# Mutating a nanobody against a putative acetyltransferase

The target, a putative acetyltransferase protein: MTWTIRPPRAEDQEALADIYLSVRRETFVWVDPGKFHREDFAAHTNGETIFVCEHADGRLAGFLSLWPEDDFIHMLYISSEFQGVGAGTALLRSLPQWPQHKYRLKCLVNNRRAKAFYLSHGFQVTGNGASPEGDYEELSFFPV

The starting nanobody, numbered sequentially along its chain: EVQLVESGGGLVQAGGSLRLSCVASGIDISNEWLAWYRQPPGNERDWVATILGDLTFYADSVKGRFTVSRDNAKNTLYLQMNSLEPEDTATYYCWDWNHQIWGQGTLVTVSS

This is the structural model for those sequences.
């Protein structure tokens, strides 16, 4: 599949919110799905830098949110339709100065698929902690 | 309070040039997605150009004629518009994705 990684546009807001809502409900099965709301996307990404992954047919496949001052990948969400076909890889490789720049993230322990994805891209476990959504590991990518 | 204020619009003849400015306050633009949109008379708002750091993106209709840039020390976004055509007539808006803030707009009129 061919992916376009691009800036978010004003008209993307609704589709991104839909991806955020649906993927959280599908992925975090240990959390009550009634705790996930459509308005969460805007609230949780306020102030963050977002990269959008677009399929050749114009549908949005996913997004990545970044706190660039902290080298922190806050979110990487791929709609279920496009999972496992390179959209996440395309987003990760679009990060500023990748792979010559450090990045870090928090990955919930229960999210084994996400952990496998990050490990396959050279991230390493560098810490752990707890959050309202569950226990997490800190994963870090060190520049090559 | 976050604000974006555009300036530099005006009347120009076809083939001419203008430079638009968008001064930001209440945020540091250095790590933000900043964009120019335009709204032709009687039409919807269309995307023109976007910048993050040194990364720039352009609508096909303006590639090669328009240049988006920024000056972090002045907290200012620019749009250099060259080879203007009557179809470029619009109100031009500055937009910050990260904070979902629009400017008030500046009118550009390109006469034939």
């Amino acid at each position: 599949m061919t992916w376009t990684i691009r800036p978010p546009r004003a008209e993307d807001q609704e589709a991104l919110a839909d991806i955020y809502l649906s993927v959280r409900r599908e992925t975090f099965v240990w959390v009550d799905p009634g705790k996930f709301h459509r308005e969460d996307f805007a609230a949780h990404t306020n102030g963050e830098t977002i990269f959008v992954c677009e399929h050749a047919d114009g549908r949005l496949a996913g997004f990545l949110s970044l706190w660039p001052e902290d080298d922190f990948i806050h979110m990487l969400y791929i709609s279920s339709e496009f999972q496992g076909v390179g959209a996440g890889t395309a987003l990760l490789r679009s990060l500023p100065q990748w792979p010559q720049h450090k990045y870090r993230l928090k990955c919930l322990v229960n999210n084994r698929r996400a952990k496998a994805f990050y490990l396959s891209h050279g991230f390493q476990v560098t810490g752990n902690g707890a959050s309202p959504e569950g226990d997490y590991e800190e994963l870090s990518f060190f520049p090559v | 309070e976050v604000q974006l204020v555009e300036s530099g619009g005006g009347l120009v003849q076809a083939g001419g040039s203008l430079r638009l400015s968008c001064v930001a306050s209440g945020i540091d633009i250095s790590n933000e997605w900043l964009a120019w949109y335009r709204q032709p008379p009687g039409n919807e708002r269309d995307w023109v150009a976007t910048i993050l750091g040194d990364l720039t993106f352009y609508a096909d209709s303006v590639k090669g004629r328009f240049t988006v840039s920024r000056d972090n020390a002045k907290n200012t976004l620019y749009l250099q518009m060259n080879s203007l055509e009557p179809e470029d007539t619009a109100t031009y808006y500055c937009w910050d994705w990260n904070h979902q803030i629009w400017g008030q707009g500046t009118l550009v009129t390109v006469s034939s």

Every structure and effect described here comes from computer prediction, not measurement.

## 1. D28->T, N31->D, W97->L, N98->Q

Binder D28 has no steady partner, while N31 touches target T49 and P68. In CDR3, W97 lies against target P8, R9, Q13, L16 and I50, and N98 hydrogen-bonds to target G47, E48 and T49.

The predicted outcome is a large loss of binding, so the start remains the working design. No reliable pose emerges, and the four mutations cannot be judged separately.

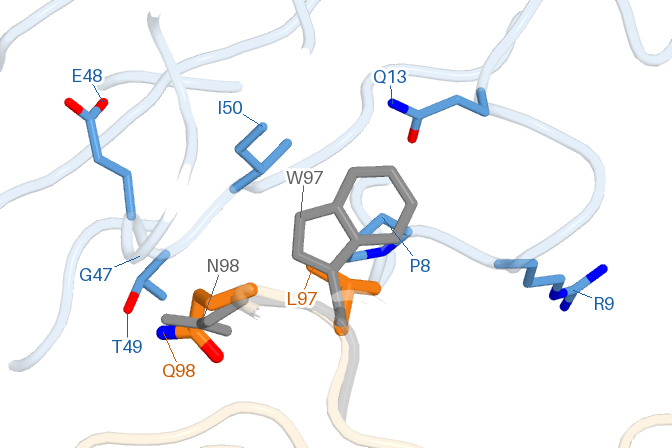
W97->L and N98->Q overlaid on the earlier pose near target P8 and T49, with old side chains gray, new ones orange and target residues blue. Throughout, dashed lines are the polar contacts of just the one model drawn; a bond that most other predictions lack is treated as absent in the text.

## 2. N31->F

In CDR1, N31 rests on target P68 and makes a backbone hydrogen bond to target T49.

In this variant, the binder's modelled hold is much weaker, and the mutation is dropped. The bulky ring may unsettle the loop in this sequence context, but there are no dependable contacts to confirm that.

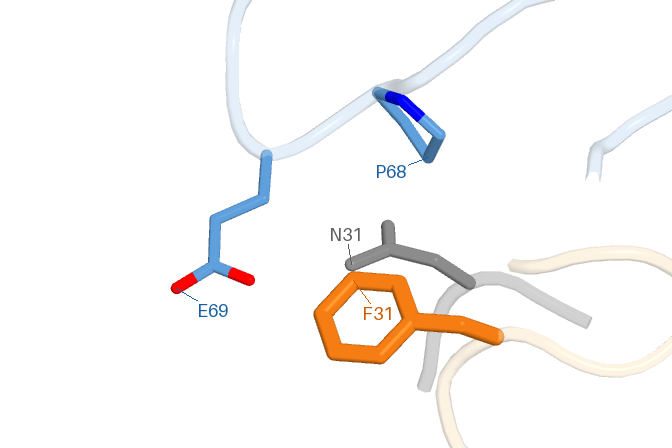
N31->F beside target P68 and E69.

## 3. T50->I, F57->M, W97->K, N98->Y

CDR2 residues T50 and F57 both touch target P7. Binder W97 and N98 supply packing and hydrogen bonds around target G47 to I50.

The variant is predicted to be a far weaker binder and is discarded. Its placement is uncertain, though a charged lysine plausibly suits the largely nonpolar patch at target P8 and I50 poorly.

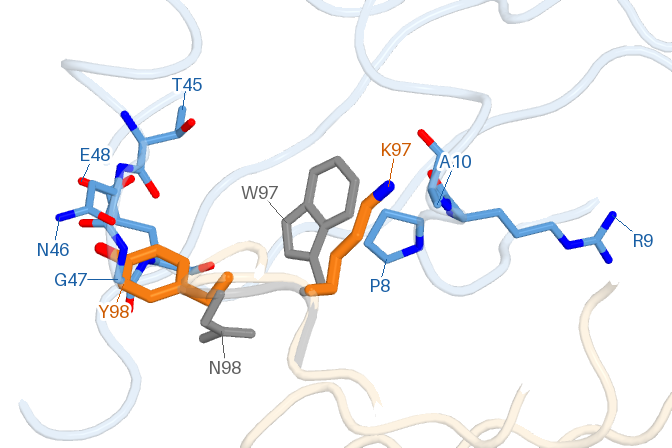
W97->K and N98->Y on the earlier pose, near target P8, R9 and G47.

## 4. N31->Y, F57->Y, W95->M, N98->Y

Binder N31, F57 and W95 lean on target P68, P7 and A10, respectively. Binder N98 bonds to the target's G47 loop.

With these mutations, engagement is expected to be severely impaired, so none is kept. No convincing complex forms, perhaps partly because tyrosine cannot reproduce asparagine's compact hydrogen bonding.

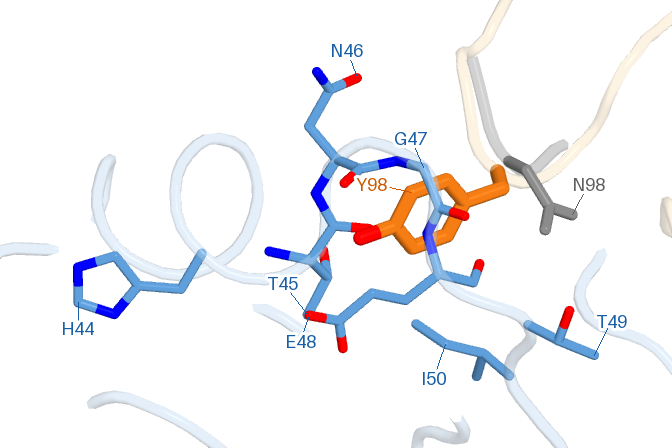
N98->Y on the earlier pose, beside target G47, E48 and T49.

## 5. W33->L, F57->N, W97->Q

In CDR1, W33 covers target P7, P8, T49 and F51 and hydrogen-bonds to the target's I50 backbone. Binder F57 also meets target P7, and binder W97 meets target P8.

According to the model, binding decreases sharply, and the working design stays. The pose is unresolved, but shrinking three aromatics, two into polar amides, probably sacrifices too much nonpolar contact.

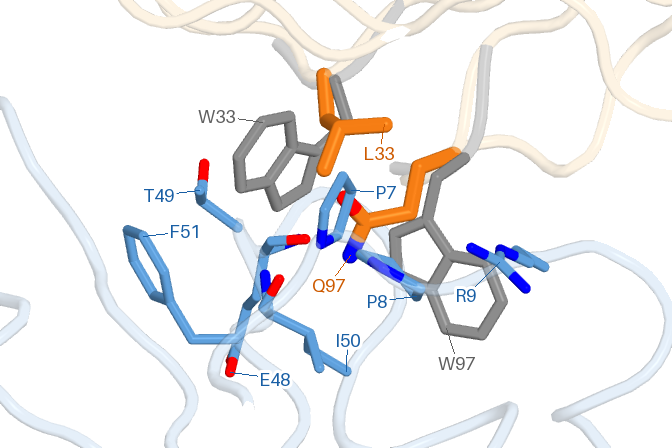
W97->Q and W33->L on the earlier pose, near target P7, P8, I50 and F51.

## 6. T50->H, F57->A, H99->F

Binder T50 and F57 sit against target P7, while H99 in CDR3 touches target G47.

The computed result is a steep loss of binding, with no trustworthy pose, and the set is dropped. Alanine may leave the proline uncovered, or either larger replacement may crowd its neighbours.

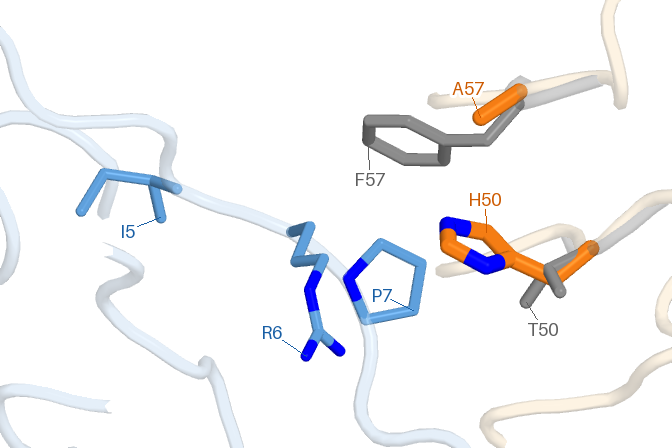
T50->H and F57->A on the earlier pose, near target I5, R6 and P7.

## 7. N31->F, G53->K, Q100->R

Binder N31 contacts target T49 and P68. G53 in CDR2 has no steady partner, and Q100 in CDR3 only grazes target Q13.

The binder's predicted hold is stronger, and this becomes the working design. F31 keeps the backbone bond and spreads over target P68 and E69, R100 hydrogen-bonds to target T45, and K53 finds no stable contact. Since N31->F alone fares badly, one or both companions appear to compensate, possibly because positive charge suits this acidic surface.

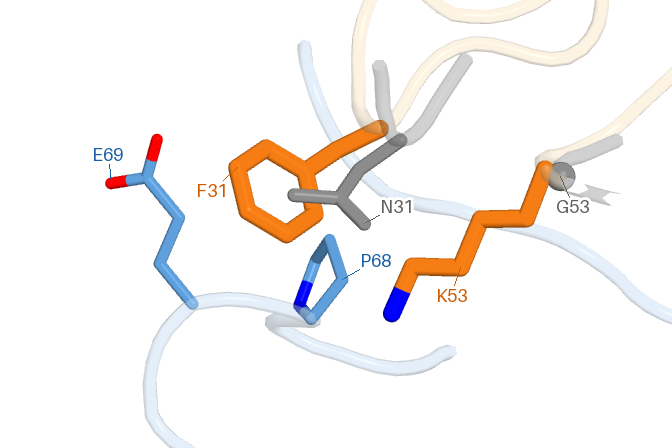
N31->F and G53->K with target P68 and E69.

## 8. F57->M, W97->F, N98->T, H99->L

Binder F57 touches target P7, and W97 now reaches target A10 and F41 as well as its earlier partners. Binder N98 and H99 meet the target's G47 loop.

This variant is modelled as much the weaker binder and is set aside. It has no reliable placement; one possibility is that threonine is too short to make asparagine's bonds.

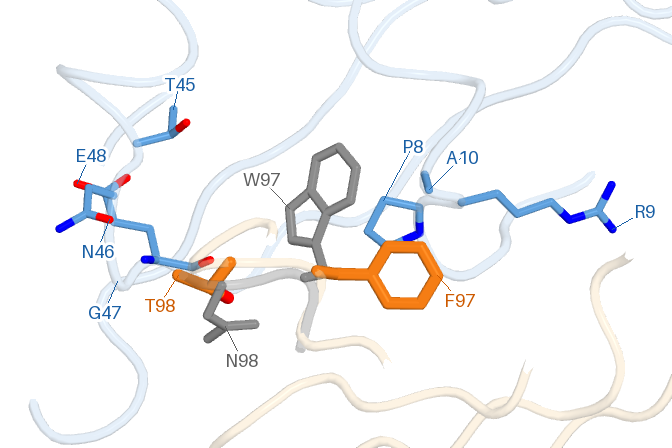
W97->F and N98->T on the earlier pose, near target P8, A10 and G47.

## 9. W33->M, L52->F, T56->E, W97->M

Binder W33 and W97 pack broadly around target P8 and I50. In CDR2, L52 now only brushes target T49 and F51, and T56 has no steady contact.

Engagement is predicted to be enhanced, and all four mutations join the working design. M33 retains target P7, T49 and F51, while M97 retains target P8 and I50. F52 spans target T49, F51, L66, P68 and P96.

Nearby, binder K53 gains a salt bridge to target D71 and a hydrogen bond to the target's P68 backbone. Binder L55 meets target F51, although binder F31 loses its backbone bond. The slimmer, flexible methionines may let CDR2 settle closer, where the new ring can cover more nonpolar surface.

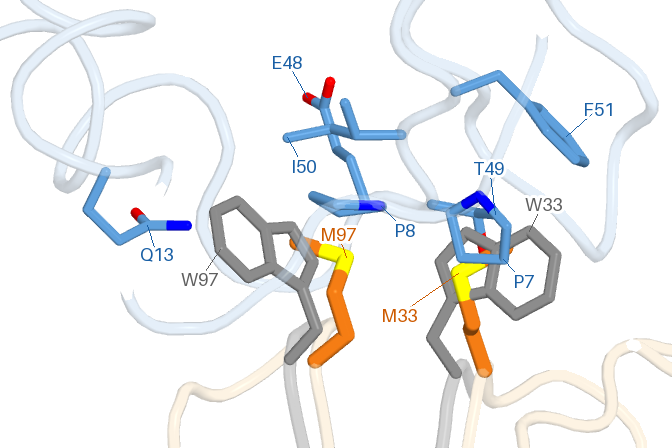
W97->M and W33->M against target P7, P8, I50 and F51.

## 10. E32->N

In CDR1, E32 makes no lasting contact with the target.

The model indicates increased binding, so N32 is carried forward. It has no steady partner either, so contacts do not explain the gain. Removing a negative charge might ease longer-range repulsion from the acidic target.

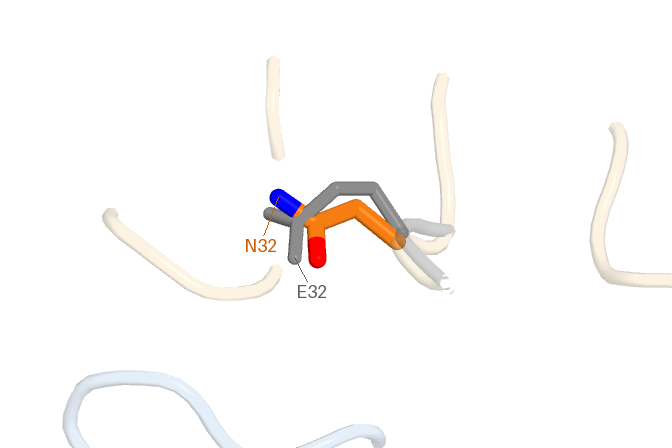
E32->N, with no target residue close enough to draw.

## 11. F31->D, M33->W, F52->L, M97->W

Binder F31 rests on target P68 and E69. Binder M33, F52 and M97 share the target strand from T49 to F51.

The predicted outcome is a large loss of binding, without a credible pose, and the working design stands. Three mutations undo most of step 9, and the aspartate may also be repelled by target E69.

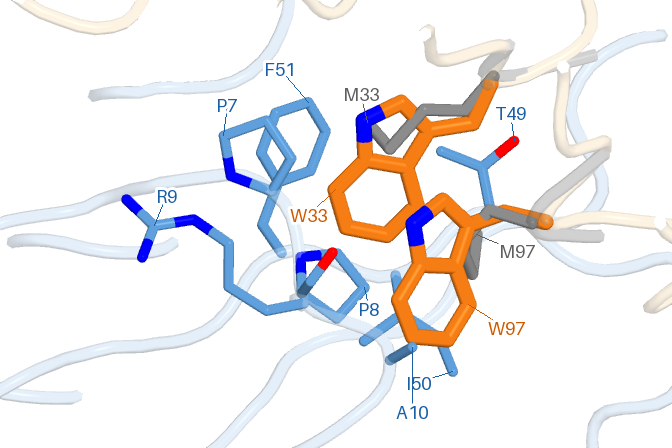
M33->W and M97->W on the earlier pose, near target P7, P8, I50 and F51.

## 12. M33->L, W95->F, R100->Y

Binder M33 touches target P7, T49 and F51, and W95 covers target R9 and A10. Binder R100 now hydrogen-bonds to target Q13 and T45 and leans on target A42.

The modelled hold is far weaker, so nothing is kept. With the pose uncertain, lost arginine bonds, a smaller ring and a branched replacement for methionine are all possible causes.

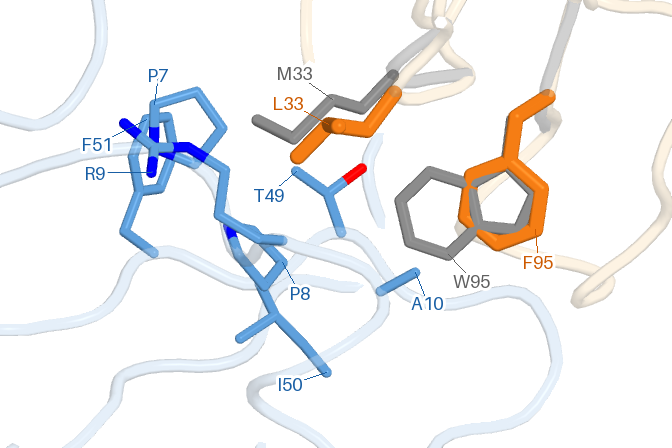
M33->L and W95->F on the earlier pose, near target P7, R9, A10 and F51.

## 13. F31->N, D54->S, M97->W

Binder F31 touches target P68 and E69, D54 in CDR2 skims target P96 and Q97, and M97 contacts target P8, T49 and I50.

The variant is predicted to be the weaker binder and is dropped. N31 keeps the same partners, and S54 has no steady one. W97 trades target T49 for Q13 and L16, but binder K53, W95 and R100 lose packing against target P96, R9 and A42, respectively. The larger ring may gain local contact at the expense of overall fit, though its effect is not isolated.

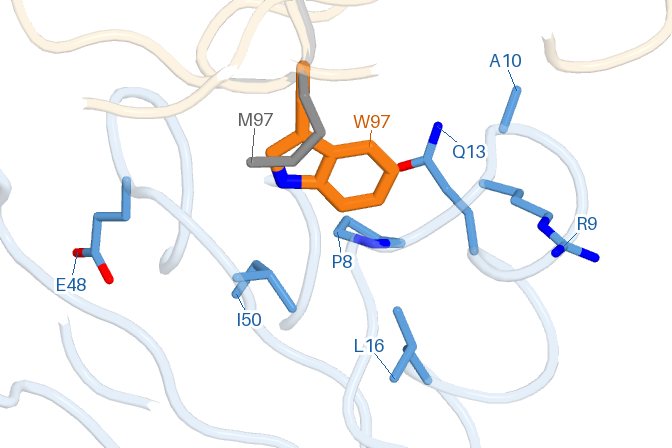
M97->W among target P8, Q13, L16 and I50.

## 14. F52->L

Binder F52 lies across target T49, F51, L66, P68 and P96.

With leucine, engagement is expected to be impaired, so F52 stays. L52 reaches only target T49 and F51. Binder K53 loses its bonds to target P68 and D71, and M33 loses target T49, although framework Y37 gains packing on target A10. This single mutation suggests that the ring both fills the patch and positions the neighbouring lysine.

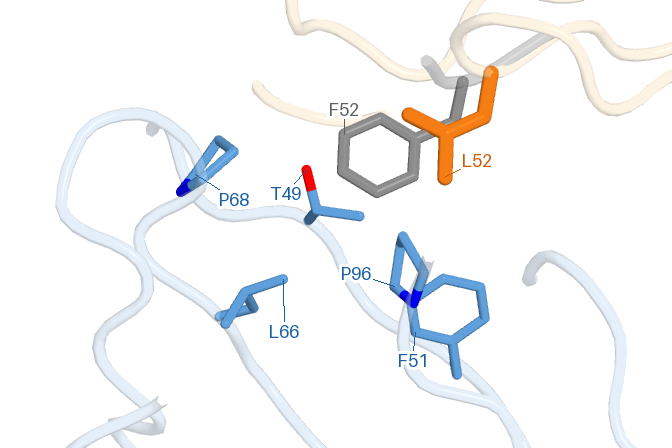
F52->L against target T49, F51, L66, P68 and P96.

## 15. F31->W, T50->I, M97->F, N98->K

Binder F31 meets target P68 and E69, T50 meets target P7, and M97 meets target P8, T49 and I50. Binder N98 still bonds to target G47, E48 and T49.

According to the model, binding decreases greatly, and the variant is discarded. No dependable pose remains. Losing the asparagine's bonds is a plausible cause, as is crowding by the larger side chains.

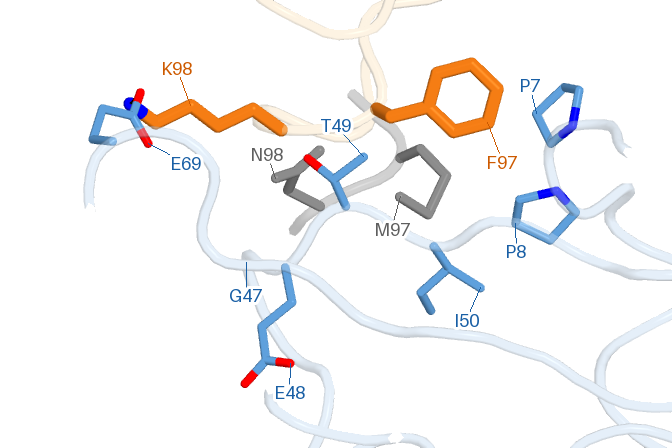
N98->K and M97->F near target P8, G47, E48 and T49.

## What this target wants from a binder

The best design combines steps 7, 9 and 10, with a confidently modelled interface and far better predicted binding than the start: EVQLVESGGGLVQAGGSLRLSCVASGIDISFNMLAWYRQPPGNERDWVATIFKDLEFYADSVKGRFTVSRDNAKNTLYLQMNSLEPEDTATYYCWDMNHRIWGQGTLVTVSS

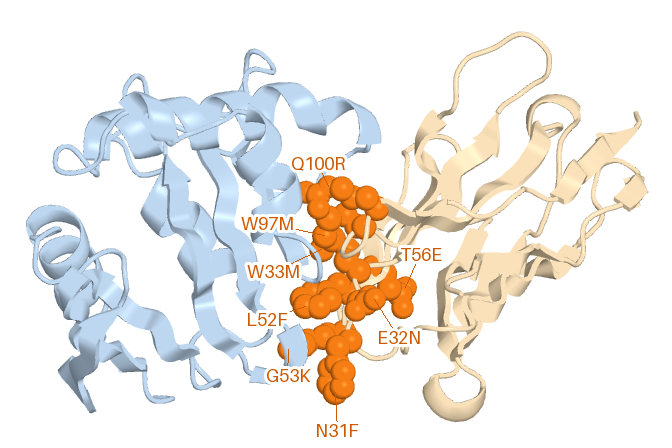
The final complex, with the target pale blue, the binder pale orange and side chains that differ from the start as orange spheres.

The predictions favor nonpolar cover over target P7, P8 and the T49 to F51 strand. The clearest preference is phenylalanine over leucine at binder position 52, extending that cover to target L66, P68 and P96. Alongside it, flexible methionines suit binder positions 33 and 97, while binder T50 and F57 cover target P7 and binder W95 covers target R9 and A10.

Around that core, the favored design has polar anchors: binder N98 on target G47 to T49, K53 on target D71, and R100 on target Q13 and T45. Neutral asparagine is preferred to glutamate at binder position 32, even without direct contact. Binder F31 depends on context, faring badly when introduced alone.

The predictions discourage replacing binder N98, T50 or F57, or placing aspartate at 31, leucine at 33 or a polar side chain at 97. Those warnings all come from combined mutations, so each is less certain than the preferences at 32 and 52.